# Tuning a minibinder against a tetratricopeptide repeat protein

The target was a tetratricopeptide repeat protein from Candidatus Pelagibacterales, possibly a single domain of it: MFDYKKIELLIKENKIEKAQKELSNLGNKYYKNDKYLILRSKIFYKNKLYYIAIDTLLIALQFYKHEEIFELLADIYKTIGNEPLSKKMLQKDIRAEVVENLKAQLSNIPKKNV

The starting design was a 90-residue minibinder: MSEEIAFYFASEKKILSEILGKKGLKLIEKFFKRILSTPDLDPKVLKKELKKIIKEIKKEIKDEEELKAVLEYLKRYDKELDEEIKRKKK

Here is the predicted structure of the unmutated complex.
């Protein structure tokens, strides 16, 4: 496991370039790790790369059920002006359905109309 | 199934499992693997990776509607990377 607490602190202190540098060597090993994906998404978000941050978190959701991921998605959707989507990310019943839909999309399930 | 949820993600992820075949989905996964594992988070580097995957998509995806959909999906990334590159020049 890597020192995600150090990187979290750097992001919280708005030391984004330092946080990027600390994360830069971890991608090959940790690109499917929930802590890594969340931190990378936060850096994308701070760099105003909102859609890349959102999609990073949606990828993380196919592997991990984390309230933090949904909270961050809601924050980003609000920032880009999608208030309805932001509110839906905070609804507990919607969260379960979102996870199931993402898993279906990424599993290459044949189209239902076959 | 929930039609509201499917429509909701169709506006954000429409080109993944509902529109793209296996080849298109693998190309999108390849793109994300690269940008999530690359040590450099510079928007110029990410833009270069985006250009690479767009070239591969245009070469590999022959269905016109599938191609149009995946390029439209990637266009959002292209726009926000261009904006961040522009901002950092100052």
């Amino acid at each position: 496991m890597f020192d995600y607490k150090k990187i979290e602190l750097l992001i919280k202190e708005n030391k984004i370039e330092k946080a990027q540098k600390e994360l830069s060597n971890l991608g090959n090993k940790y690109y499917k790790n929930d802590k890594y994906l969340i931190l990378r998404s936060k850096i994308f978000y701070k760099n105003k790369l909102y859609y890349i941050a959102i999609d990073t978190l949606l990828i993380a959701l196919q592997f991990y059920k984390h309230e933090e991921i949904f909270e961050l998605l809601a924050d980003i959707y609000k920032t880009i002006g999608n208030e309805p989507l932001s509110k839906k990310m905070l609804q507990k019943d919607i969260r379960a359905e979102v996870v199931e839909n993402l898993k279906a999309q990424l599993s290459n399930i044949p189209k239902k109309n076959v | 199934m929930s039609e509201e949820i499917a429509f909701y993600f169709a506006s954000e992820k429409k080109i993944l499992s509902e529109i793209l075949g296996k080849k298109g989905l693998k190309l999108i996964e390849k793109f994300f693997k690269r940008i999530l594992s690359t040590p450099d988070l510079d928007p110029k580097v990410l833009k270069k990776e985006l250009k690479k995957i767009i070239k591969e998509i245009k070469k590999e995806i022959k269905d016109e509607e599938e191609l149009k959909a995946v390029l439209e999906y990637l266009k959002r990334y292209d726009k926000e990377l261009d904006e961040e590159i522009k901002r950092k020049k100052k």

The site was largely helical. Binder helix 2 and the following loop lay against target L37, R40, F44 and I59, while binder helix 4 covered target N47, L49 to I52, and D55.

All structures were predicted, and every effect on binding was judged by computation rather than measured. Each variant was made from and compared with the baseline, the best design up to that point.

## Helix 4 and the periphery

The variant with Y8I and L25N behaved as a compromised binder in the predictions. Neither Y8, in the binder's opening loop, nor L25, in helix 2, had made steady contact with the target, yet the variant could not be placed reliably. The contacts did not explain this, and neither swap could be singled out.

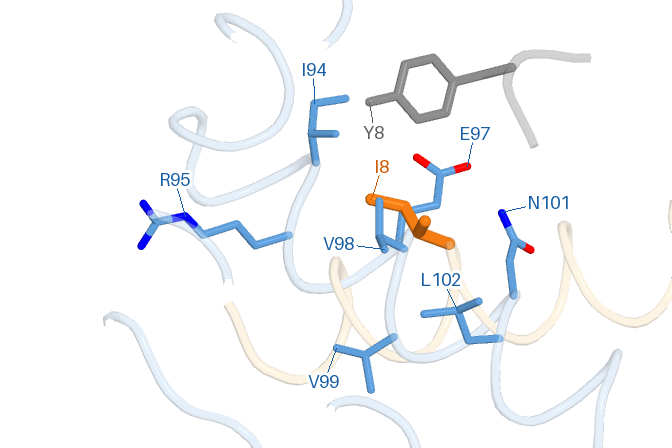
Y8I overlaid on the baseline pose near target I94, V98 and L102, with the old side chain gray, the new one orange and the target blue. Dashes in these pictures mark polar contacts in a single prediction; some don't hold up in repeat predictions, and the text doesn't count them.

With E80L, the modelled complex seemed far more loosely bound. E80, in helix 4, had rested against target L49, Y50 and Y51 and hydrogen-bonded to the backbone of Y50, Y51 and I52. That stretch begins a helix, where exposed amide groups welcome a carboxylate. Leucine cannot accept hydrogen bonds, which probably explains why no dependable binding mode emerged.

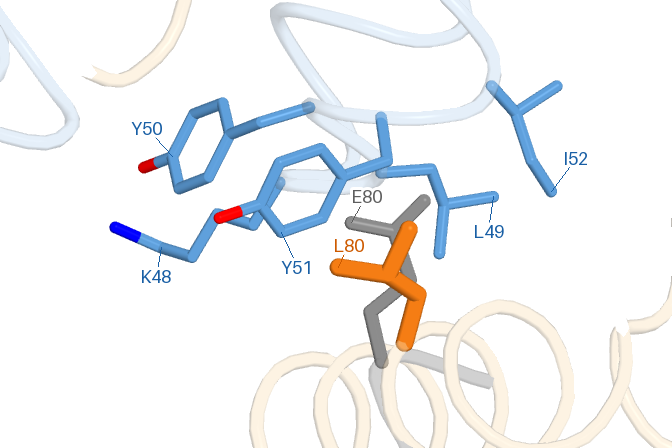
E80L overlaid on the baseline pose beside target K48 to I52.

Binding-wise, the E80R variant was predicted to be impaired, and its position on the target was uncertain. Arginine is long and polar like glutamate, but it is positive and donates hydrogen bonds. The target backbone here appeared to need an acceptor.

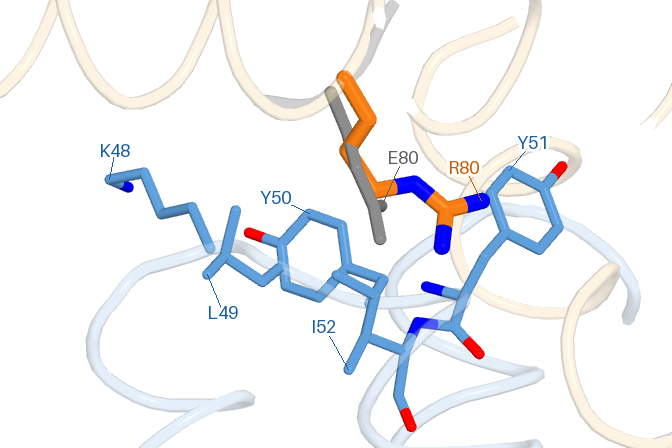
E80R overlaid on the baseline pose near target Y50, Y51 and I52.

R76S with E80K weakened predicted binding and left the docking unresolved. Serine shortened a helix 4 side chain that had leaned on target Y51, while lysine reversed the charge at position 80. The loss fitted the earlier E80 results, although R76S may have contributed.

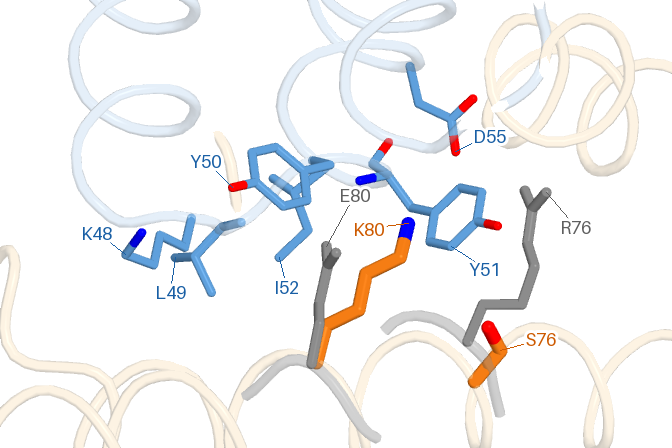
R76S and E80K overlaid on the baseline pose near target Y51, I52 and D55.

Variant L25S was modelled as a poorer binder, again without a trustworthy placement. L25 had no lasting target contact to lose. Since both variants with a small polar residue here had suffered, the leucine may have supported the binder's own fold.

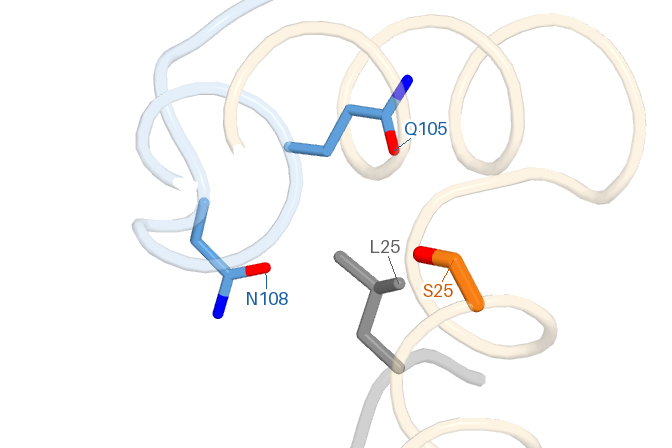
L25S overlaid on the baseline pose near target Q105 and N108.

With S17A and E80K, the predicted complex seemed much looser and had no well-defined arrangement. S17, in helix 1, had not consistently touched the target, whereas lysine again removed the acceptor facing the target backbone. E80K was the likelier cause, but it was not tested alone. The starting design remained the baseline.

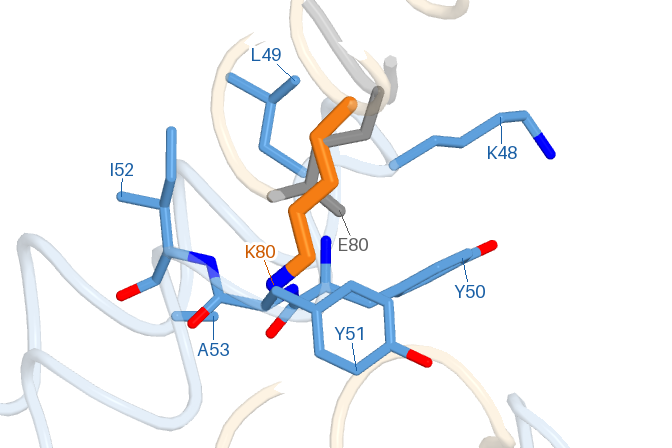
E80K overlaid on the baseline pose beside target K48 to A53.

## Helix 2 and the following loop

Binding-wise, the L41M variant was predicted to be improved. In the loop after helix 2, methionine met the same target residues as leucine had: Q20, R40, I43 and F44. The binder shifted, however, and the flexible, unbranched side chain may have fitted this partly hydrophobic patch more comfortably. L41M entered the baseline.

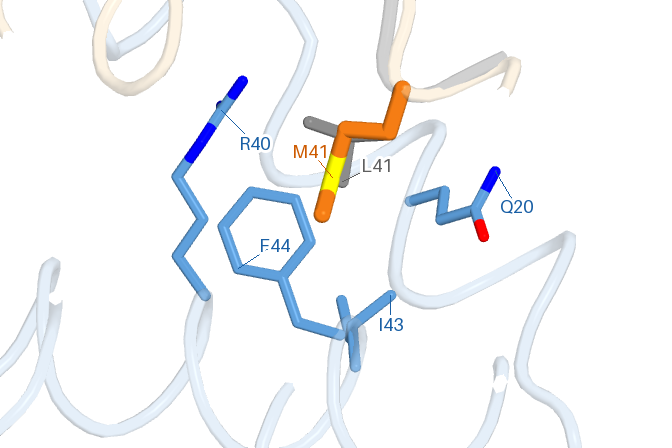
L41M against target Q20, R40, I43 and F44.

L36F weakened binding in the model. Binder L36, in helix 2, had nestled against target L37 and T56 and made backbone hydrogen bonds to target Y36 and R40. Phenylalanine touched target T56 and I59 but lost those bonds. The binder moved, also breaking its Y73 hydrogen bond to target D55, so the ring was probably too bulky.

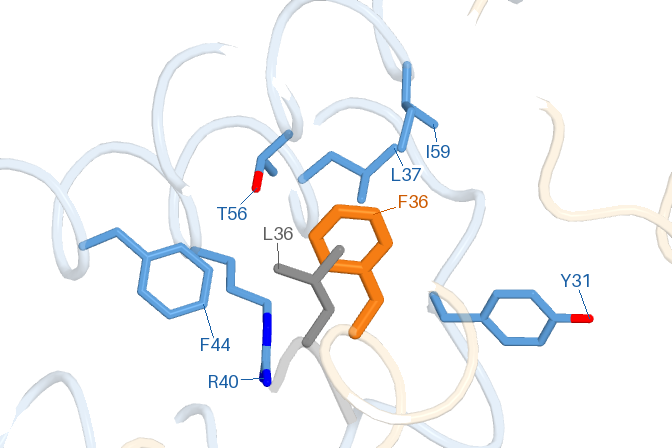
L36F among target L37, R40, T56 and I59.

Variant S37D behaved as a weaker binder computationally. S37, also in helix 2, had only grazed target G27, N28, Y31 and R40. Aspartate gained a hydrogen bond to the target N28 backbone, but the binder slid, and backbone bonds from its I35 to target R40 and its L36 to target Y36 disappeared. The new bond and some added packing apparently did not repay those losses.

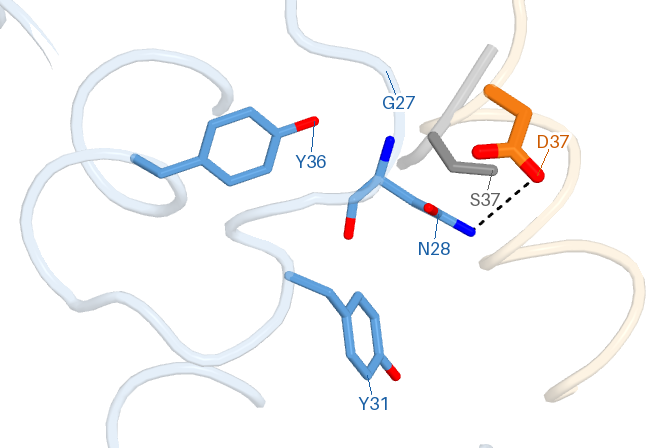
S37D near target G27, N28, Y31 and Y36.

With T38G, the modelled complex seemed more tightly bound. This loop position gave up a backbone hydrogen bond to target R40 and merely brushed target S24. As the binder resettled, though, its E12 reached target V98, and its L16 and I19 reached target L102. Glycine's flexibility may have let helix 1 engage this distant hydrophobic surface. T38G joined L41M in the baseline.

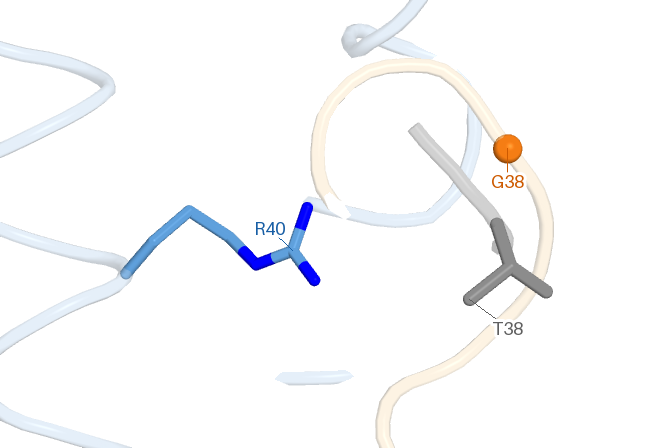
T38G beside target R40.

Binding-wise, the S37F variant was predicted to be severely impaired. Serine had by now lain against target Y31, but phenylalanine contacted target I59 instead. Although the displaced binder gained backbone bonds in its loop, its F32 left target I52 and I59, and its I19 left target L102. Together with S37D, this suggested that position 37 suited a small, neutral residue.

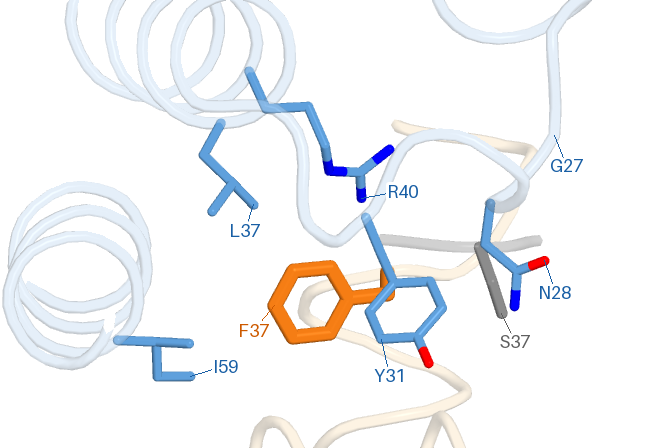
S37F among target N28, Y31, L37 and I59.

## Around the edges and across the central contacts

I5V had essentially no effect on predicted binding. In the binder's opening loop, isoleucine had touched target I59, whereas valine touched target Y31. Binder P39 also picked up target S24. One hydrophobic contact seemed as useful as the other, and the baseline kept I5.

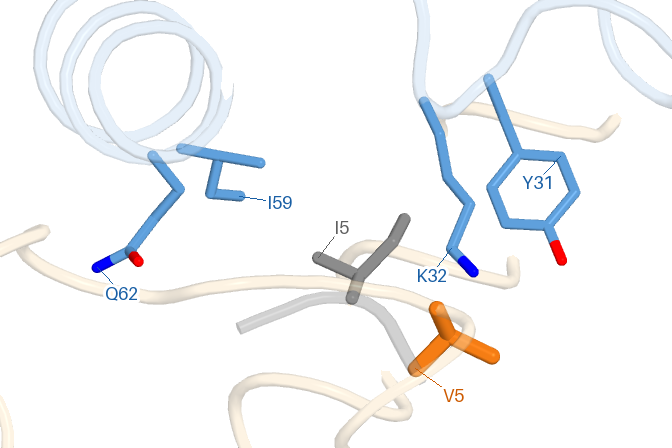
I5V near target Y31, K32, I59 and Q62.

The variant with R76N and E80Y was computed to be a badly compromised binder, with no reliable docking. In this baseline, R76 both rested on target Y51 and formed a salt bridge with target D55, which neutral asparagine could not reproduce. Tyrosine was also an unlikely substitute for the E80 carboxylate. Either swap, or both, could have been responsible.

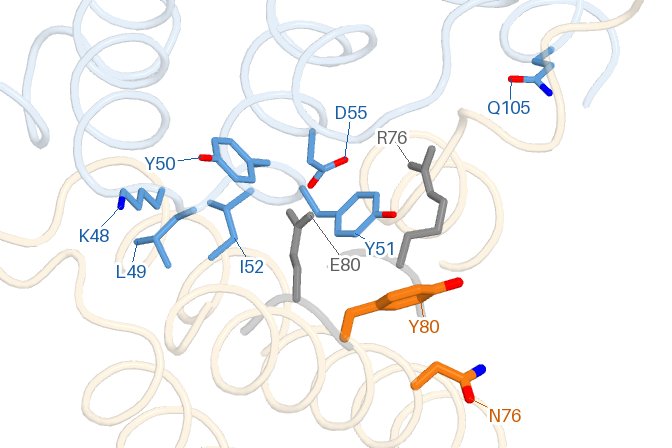
R76N and E80Y overlaid on the baseline pose near target Y50, Y51, I52 and D55.

With L46M, the predicted complex seemed about as tightly bound as the baseline. L46, in helix 3, had only skimmed target F44 and L49, while methionine made fuller contact with F44. Binder P39 reached target S24, and binder R87 hydrogen-bonded to the target N47 backbone. These additions brought no clear benefit, and the swap was not kept.

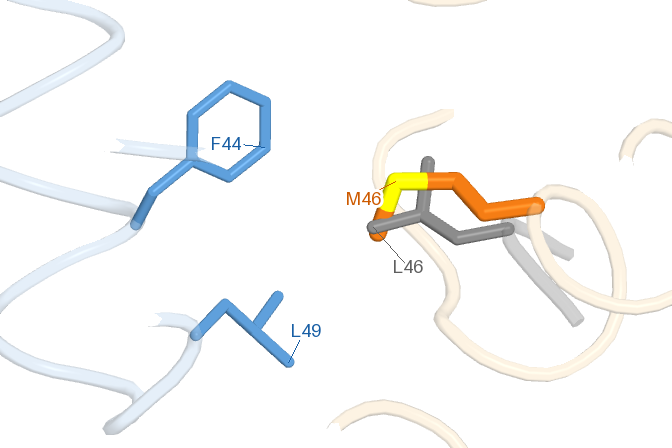
L46M near target F44 and L49.

Binding-wise, the variant with L36W and M41Q was impaired in the model. Tryptophan retained leucine's contacts, added target Y31 and I59, and hydrogen-bonded to target T56. The more polar glutamine kept target Q20 and F44 but lost R40 and I43. The binder shifted, and helix 1 lost contacts with target V98 and L102. Bulk at position 36, polarity at position 41, or both may have outweighed the local gains.

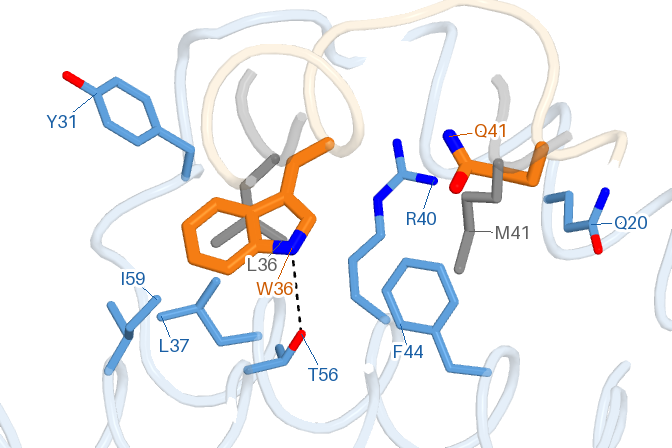
L36W and M41Q among target Q20, Y31, R40, F44 and T56.

A10G with P39K improved predicted binding. Position 10, in the opening loop, had no steady target contact before or after. In the loop after helix 2, lysine reached target S24, which the baseline's proline had not steadily done, while binder I19 lost contact with target L106. Both swaps loosen backbone constraints and may have eased the fit, but neither was tested alone. Both were kept.

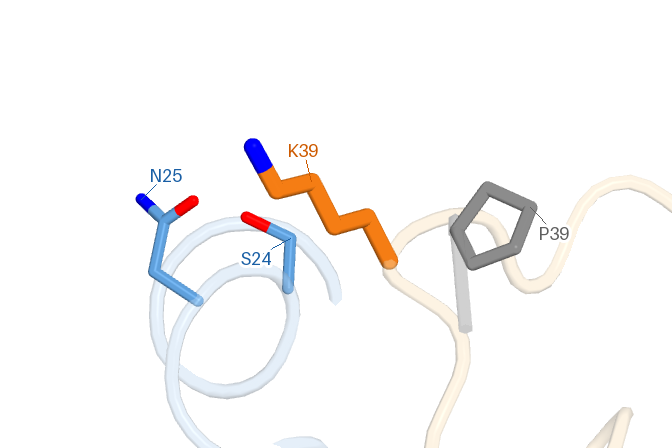
P39K beside target S24 and N25.

## What this target wants from a binder

The best design carried A10G, T38G, P39K and L41M, and was predicted to bind far better than the start, with a confidently modelled interface: MSEEIAFYFGSEKKILSEILGKKGLKLIEKFFKRILSGKDMDPKVLKKELKKIIKEIKKEIKDEEELKAVLEYLKRYDKELDEEIKRKKK

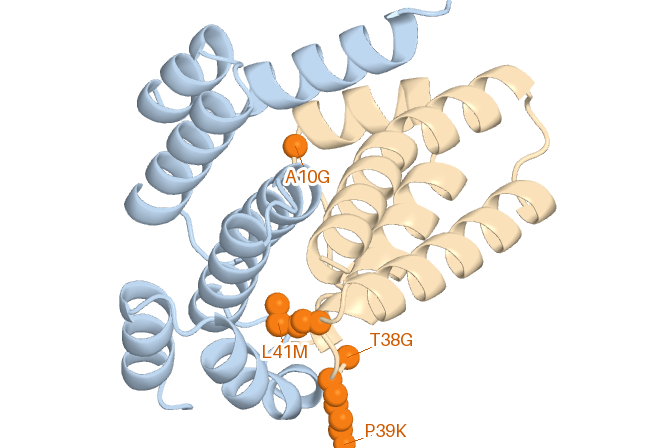
The final complex, with the target pale blue, the binder pale orange and the side chains that differ from the start as orange spheres.

Above all, the predictions favored glutamate at binder position 80, facing the backbone of target Y50 to I52. Every variant with a hydrophobic, aromatic or positive replacement fared worse. Nearby, binder Y73, R76 and Y77 supplied hydrogen bonds and a salt bridge to target D55, although their individual value was not isolated.

Around target R40 and F44, the predictions favored leucine at binder position 36, small serine at 37, glycine at 38 and methionine at 41. They disfavored aromatic bulk at 36 or 37 and aspartate at 37. Lysine at 39 and glycine at 10 were supported only as a pair.

Further out, the better models kept binder F32 against target I52 and I59, and the hydrophobic side of helix 1 against target V98 and L102. Binder L25 was best left nonpolar, while positions 5 and 46 tolerated conservative swaps. Extra local contacts were not favored when they came at the expense of the wider interface.